Interviewer: The target is a nucleotidyltransferase family protein from Rhizobiaceae.

Target sequence: MSNLVATRSFEPITNDDLPRFGDVAWKRLLQVFEHAPVASLYKDRLLLLALAQGGALHYENGKNGLKDIDVWAFFAAGPEKPFPARARWTADYGPSKFGRDPDDHGFNGRRMDILGRSVQVMPGDRPEDSVRRWLNGRTASAIELRKKPMVIISPVANLGRWL

Starting minibinder sequence: MTESERLKQEIRRLDEEDDALKRELRAAGRAHGDKSPESKAIHARLFEVQEKAMEVLFEYNEAKAKEAQ

Predicted starting complex, target first:
Amino acid sequence: MSNLVATRSFEPITNDDLPRFGDVAWKRLLQVFEHAPVASLYKDRLLLLALAQGGALHYENGKNGLKDIDVWAFFAAGPEKPFPARARWTADYGPSKFGRDPDDHGFNGRRMDILGRSVQVMPGDRPEDSVRRWLNGRTASAIELRKKPMVIISPVANLGRWL
Amino acid sequence: MTESERLKQEIRRLDEEDDALKRELRAAGRAHGDKSPESKAIHARLFEVQEKAMEVLFEYNEAKAKEAQ
């Protein structure tokens, strides 16, 4: 029965799919904020959520295939405590046209990996301005992320815009 | 050993536990089914590890900042 060896889904990612990627990621982050009170300082500081890595490539070209759904949450930096680098979380996307990685037992759908960063906001910035500036910076994460597209999946007003 | 070095070691331990729980989840799904009580229990433990890691990461940043003064 596990003779199906395709770990990736080649179903297209369309603009109609993008809001659910954002909703699932944000729901997981809200759980984290409930159980890690220091992190709740960032609950109201979200700038945007973006689809990254293989998912963003598949959205762009329709050919990469989707395995894990990689989402980045970008927050406006607070005056006291930066959002920590290397923070990561896991969510279950649930049943969908994208199916499930047959080796990711315990998931009902695609595994979602969520990472977060806080970035400096300058006067007059739109949320995407702050994030693009960070992406053009010198951190290892920014350098790595620039190798592949990133597409905004939240808020809805910016849905589908490239970073 | 500084406080930030101690916390960094704890972060590494939590990362390793996260990876181990993902492997455990695969084994439990294979053995008992994806919606089994066993799989659900491992999901809960994974979430707890990720939430603890968030707290430790904030503590790490605080320790680094104090040590730089």

Designer: All structures and binding effects here are computed, not measured.

Interviewer: Could M54I cost the binder some of its grip on the target?

Designer: No, the predicted grip tightens greatly, making this the current lead. On the binder's second helix, isoleucine keeps methionine's contacts with target F83, P84 and W89 but gives up V32, A36 and A39. Binder E51 also gains a hydrogen bond to target H35. A less flexible side chain may suit this hydrophobic patch, though the contacts hardly explain so large a gain.

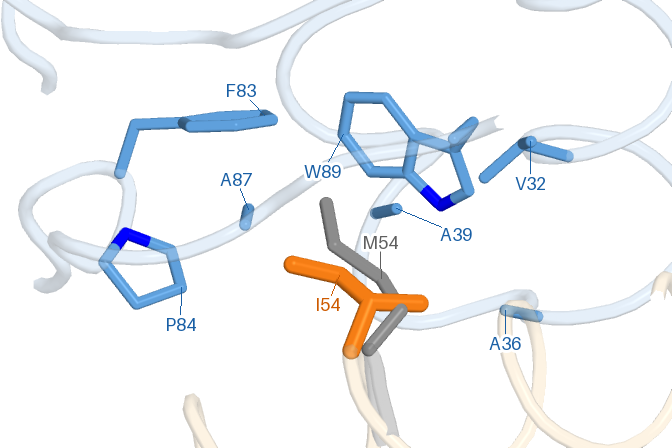
M54I beside target F83, P84 and W89, with the old side chain gray, the new one orange and target residues blue. Here and below, any dashes link polar atoms that lie close in one sampled model; the text follows the consensus of the predictions, so the two can differ.

Interviewer: What's the binding verdict on K35D?

Designer: Favorable: predicted binding is stronger, and the change is kept. In the binder's loop, lysine rests against target N108, while aspartate also hydrogen-bonds to it. Either that bond or the removal of a long, positive side chain could be helping.

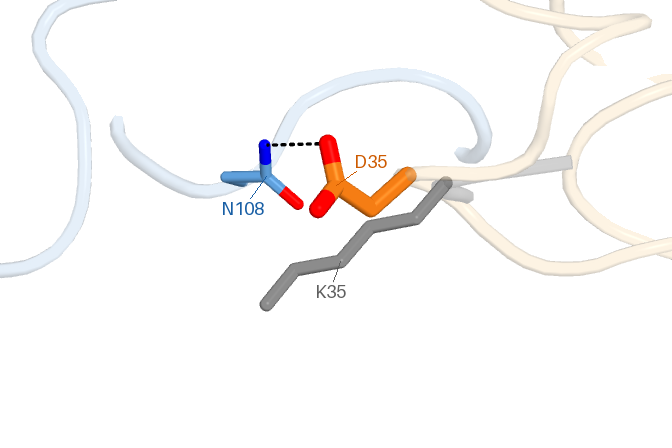
K35D beside target N108.

Interviewer: So if I introduce L46Y and F47D, does binding go down?

Designer: Yes, it is predicted to drop sharply. In the current lead's second helix, L46 grazes target T90 and F47 lies against target R28. The variant cannot be placed reliably on the target. Trading an aromatic ring for a charge may hurt, as may tyrosine's bulk, but this step cannot separate them.

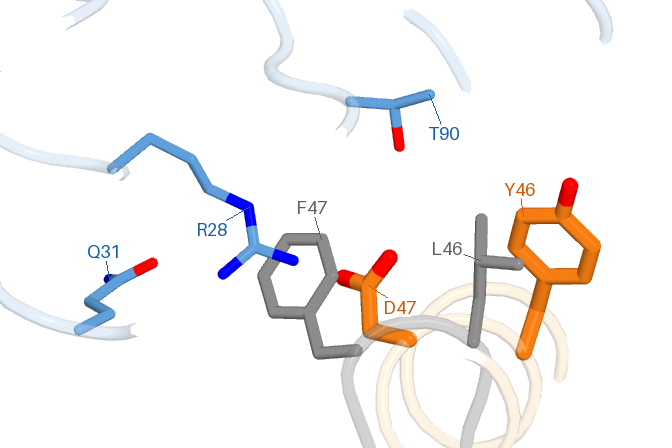
L46Y and F47D with target R28, Q31 and T90.

Interviewer: True or false: D35S strengthens binding.

Designer: False; modelled binding is essentially unchanged, so D35 stays. Serine's hydroxyl preserves the hydrogen bond to target N108, suggesting that this loop position needs no negative charge.

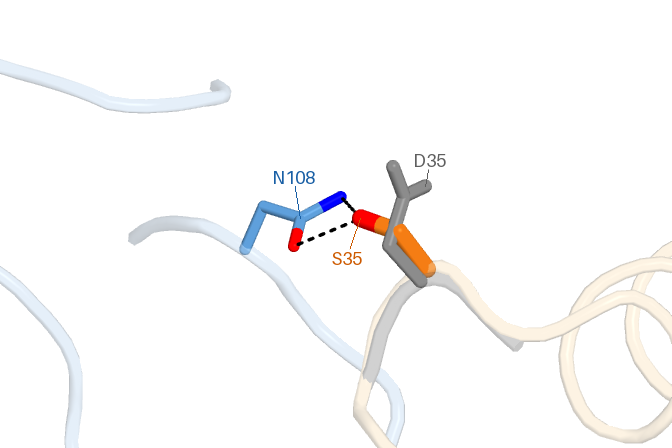
D35S next to target N108.

Interviewer: Does Q50Y leave binding unchanged?

Designer: No, predicted binding falls steeply. From the binder's second helix, Q50 hydrogen-bonds to target R28 and T90, including the T90 backbone, and leans on W89. With tyrosine, no dependable bound arrangement emerges. Its rigid ring probably cannot fit there or reproduce the amide's bonds.

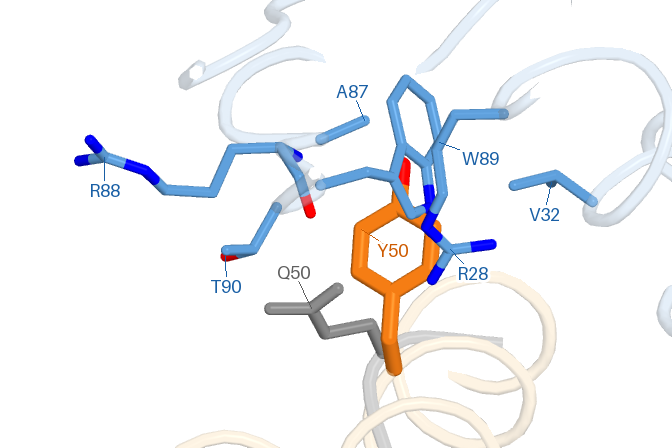
Q50Y laid onto the earlier design's pose, near target R28, W89 and T90.

Interviewer: Is R26N with S39N an upgrade over the current lead?

Designer: No, it's a predicted sideways move. On the binder's first helix, R26 bonds to the backbone of target D103 and forms a salt bridge with D104, whereas asparagine bonds to the H105 backbone. On the second helix, N39 turns a glancing contact with target G106 into a hydrogen bond, while binder D34 loses its own to G106. These trades may cancel.

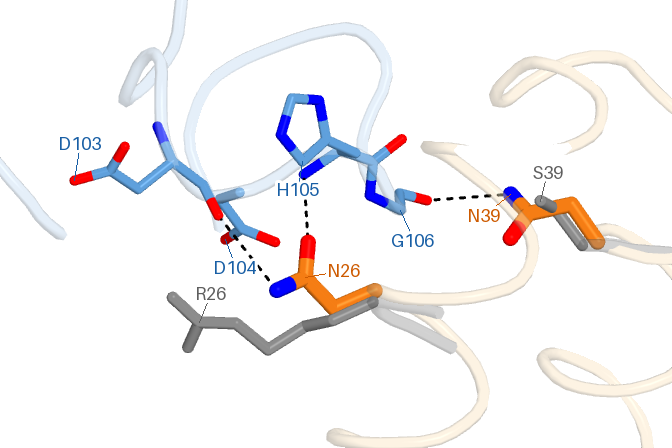
R26N and S39N with target D103, D104, H105 and G106.

Interviewer: Could E51I with E55I cost the binder some grip?

Designer: No, the modelled grip tightens, and both join the current lead. On the binder's second helix, position 51 loses its salt bridge to target R28 but keeps V32 and H35 and adds A36. Position 55 keeps target A36 and drops V38. Binder F47 now also reaches target V32, H35 and W89. This largely nonpolar surface seems to prefer hydrocarbon to carboxylates, though neither change can be credited alone.

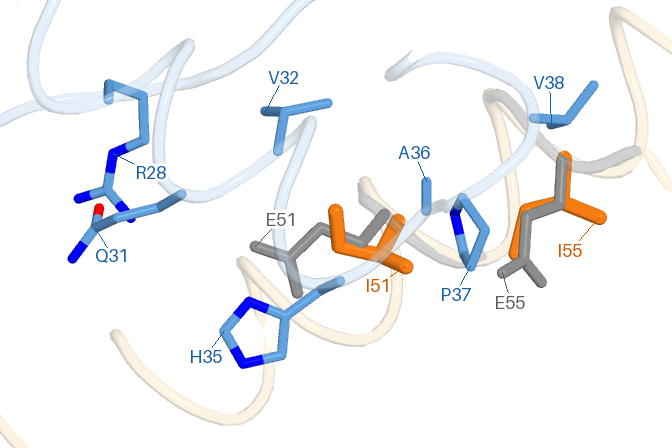
E51I and E55I facing target R28, V32, H35 and A36.

Interviewer: What's the verdict on D34F with I54F?

Designer: Indifferent: no real change is predicted, and neither is kept. In the binder's loop, F34 gives up a salt bridge to target R100 and a hydrogen bond to G106, while adding contact with N108. Binder F54 keeps isoleucine's partners and adds target A36 and A39. Extra packing may offset the lost polar bonds.

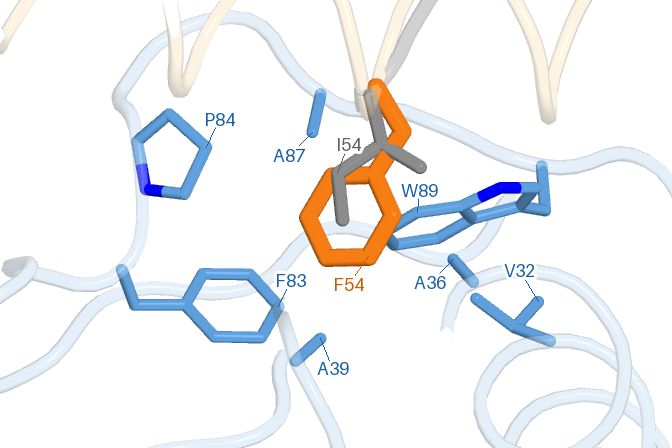
I54F among target V32, A36, A39, F83, P84 and W89.

Interviewer: If I introduce R30S and L46M, does binding go down?

Designer: No, it holds steady in the prediction. On the binder's first helix, serine touches target H105 just as arginine does, while M46 only skims target T90, which L46 now rests against. Neither original side chain appears critical.

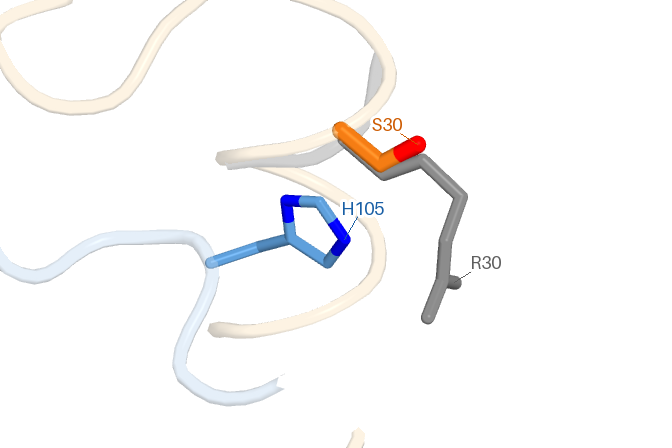
R30S beside target H105.

Interviewer: True or false: D35T strengthens binding.

Designer: False; computed binding stays about level. Threonine touches target N108 without the hydrogen bond. Since aspartate, serine and threonine fare alike, the earlier gain at binder position 35 more likely comes from removing lysine than from that bond.

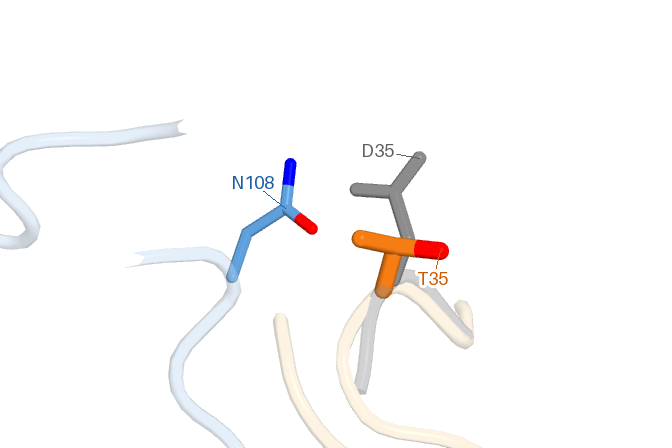
D35T alongside target N108.

Interviewer: Do L25Y and N61D leave binding unchanged?

Designer: No, predicted binding goes down. On the binder's first helix, L25 sits against target G106 and F107. Tyrosine keeps F107 and hydrogen-bonds to target D104 and R111, but binder D34 loses hold of G106. Position 61, on the second helix, stays at the fringe of target P82 and P84. Disturbed loop contacts or the added charge could be responsible.

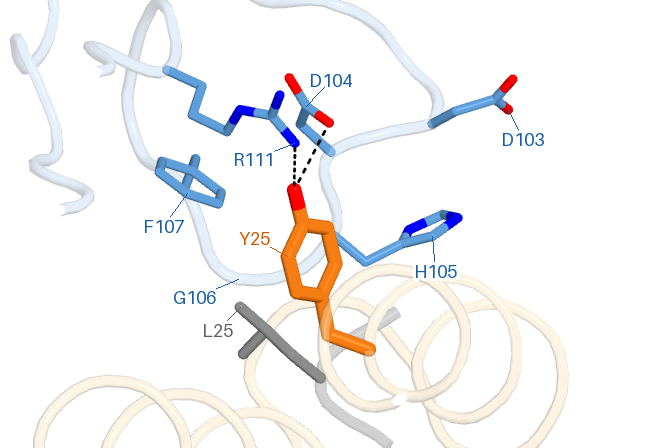
L25Y with target D104, G106, F107 and R111.

Interviewer: Is K22Q with G29H an upgrade?

Designer: No, it's a predicted downgrade. Both lie on the binder's first helix. Glutamine removes a positive charge near target R88 and hydrogen-bonds to T90 and R111, while histidine, like glycine, hardly reaches target H105. However, binder D34 loses its links to target R100 and G106. The pair may shift how the binder sits, but the cause is unclear.

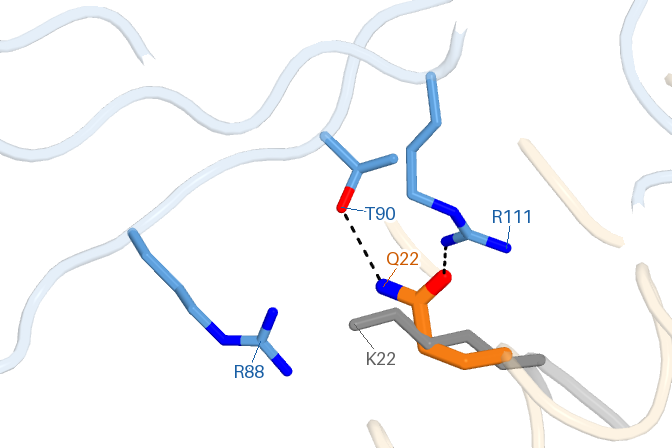
K22Q near target R88, T90 and R111.

Interviewer: Could F58Q cost the binder some grip?

Designer: Yes, the predicted grip loosens greatly. From the binder's second helix, F58 nestles among target V38, A39, Y42, K81, F83 and P84. Glutamine keeps only V38, and binder F47, I51 and I54 also lose some packing. A polar amide seems a poor substitute for a ring in this mostly hydrophobic pocket.

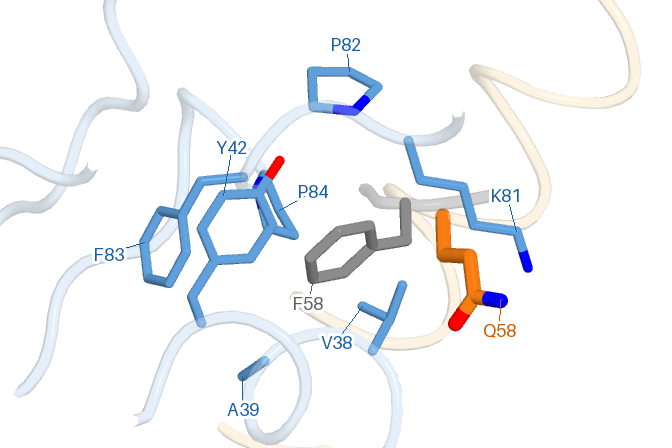
F58Q among target V38, A39, Y42, K81, F83 and P84.

Interviewer: What's the verdict on L57M?

Designer: Indifferent: expected binding is about the same, so L57 stays. At this second-helix position, methionine retains target P84 and A87 but loses R86. A similarly sized nonpolar side chain apparently suffices.

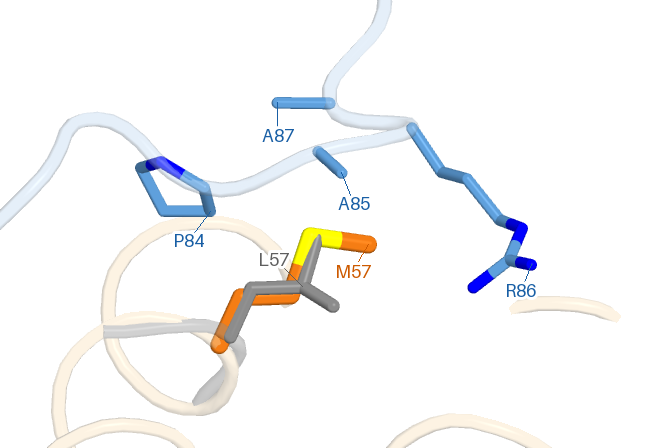
L57M beside target P84, R86 and A87.

Interviewer: So if I introduce K22N, does binding go down?

Designer: No, it is predicted to hold steady, and K22 remains. Asparagine removes the positive charge near target R88 and hydrogen-bonds to R111, but binder L46 and F47 lose some packing, which may cancel any benefit.

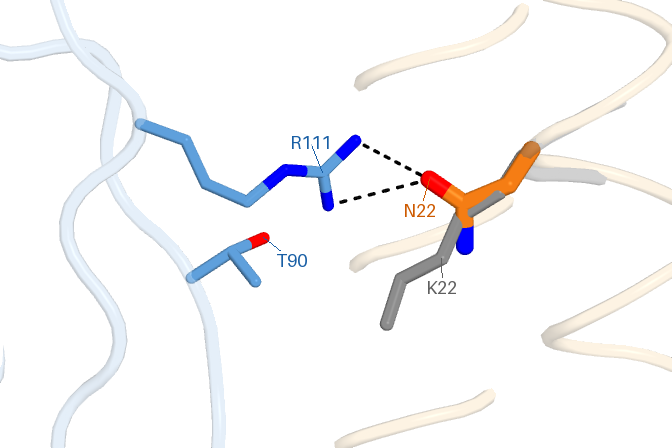
K22N near target T90 and R111.

Interviewer: True or false: I54K with L57M strengthens binding.

Designer: False; predicted binding gets far weaker, with no trustworthy model of the complex. Because L57M alone is tolerated, lysine is the likely cause. It would bury a charge where binder I54 meets the nonpolar target residues V32, F83, P84, A87 and W89.

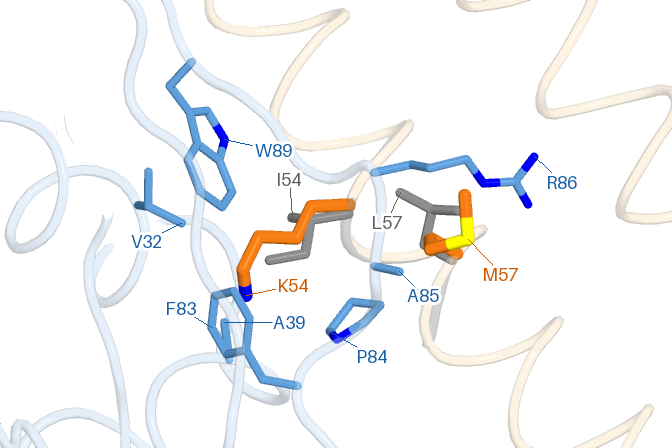
I54K and L57M laid onto the earlier design's pose, near target V32, F83, P84 and W89.

Interviewer: Does D34P leave binding unchanged?

Designer: Yes, essentially unchanged in the prediction, so D34 stays. Proline forfeits the salt bridge to target R100 and the hydrogen bond to G106, yet lies against G106, F107 and N108. Those polar bonds seem dispensable when the binder's loop stays packed.

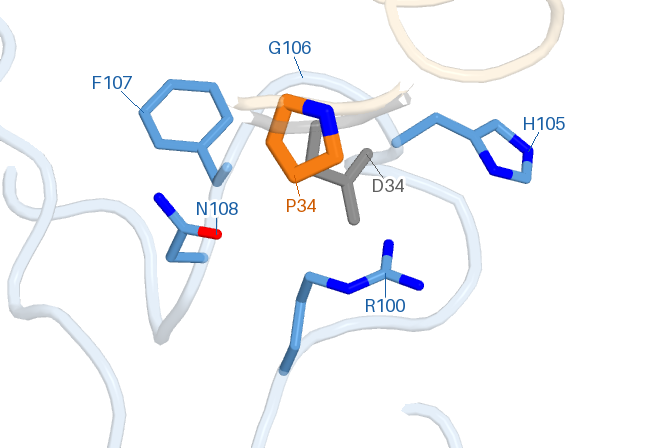
D34P with target R100, G106, F107 and N108.

Interviewer: Is I54S with L57F an upgrade over the current lead?

Designer: No, it's a downgrade in modelled binding. Of isoleucine's target partners, serine keeps only P84, while F57 keeps target R86 and loses P84 and A87. Binder I51, I55 and F58 also shed contacts. Serine probably underfills the hydrophobic patch, though phenylalanine may share the blame.

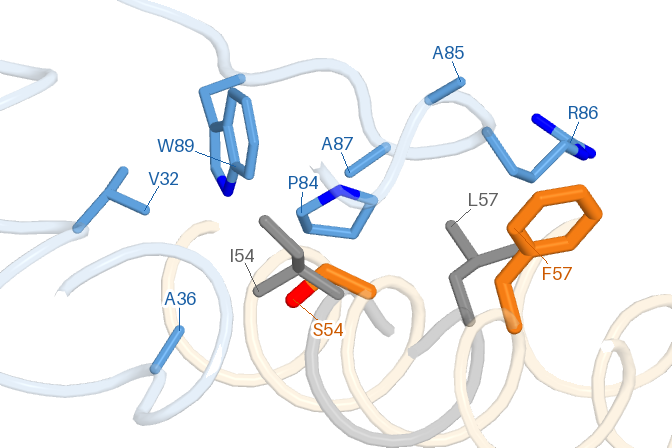
I54S and L57F with target V32, P84, R86, A87 and W89.

Interviewer: Which design comes out best overall?

Designer: The one carrying M54I, K35D, E51I and E55I, which is predicted to bind far better than the start, with a confidently modelled interface.

Its sequence: MTESERLKQEIRRLDEEDDALKRELRAAGRAHGDDSPESKAIHARLFEVQIKAIIVLFEYNEAKAKEAQ

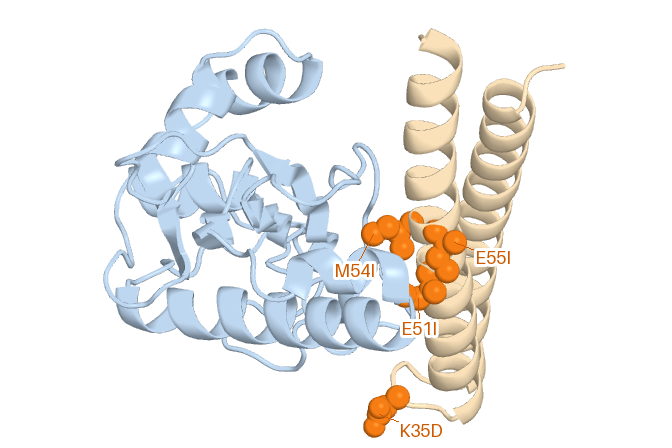
The whole final complex, with the target pale blue, the binder pale orange and side chains that differ from the start as orange spheres.

Interviewer: What does this target want from a binder?

Designer: The predictions favor a largely hydrophobic face on the binder's second helix. That means isoleucine at 54 against target F83, P84 and W89, phenylalanine at 58 in the pocket by target Y42, and leucine or methionine at 57. Isoleucines at 51 and 55, judged only as a pair, cover the target helix around A36, with binder F47 alongside. Within that face, glutamine at 50 supplies hydrogen bonds to target T90.

The binder's loop is more forgiving: a small polar residue is favored over lysine at 35, and aspartate or proline serves at 34. Variants that add hydrogen bonds from the first helix bring no predicted gain.

The predictions argue against tyrosine at 50 and glutamine at 58. From paired changes, they also caution against a charged or small polar residue at 54, L46Y with F47D, L25Y with N61D, and K22Q with G29H.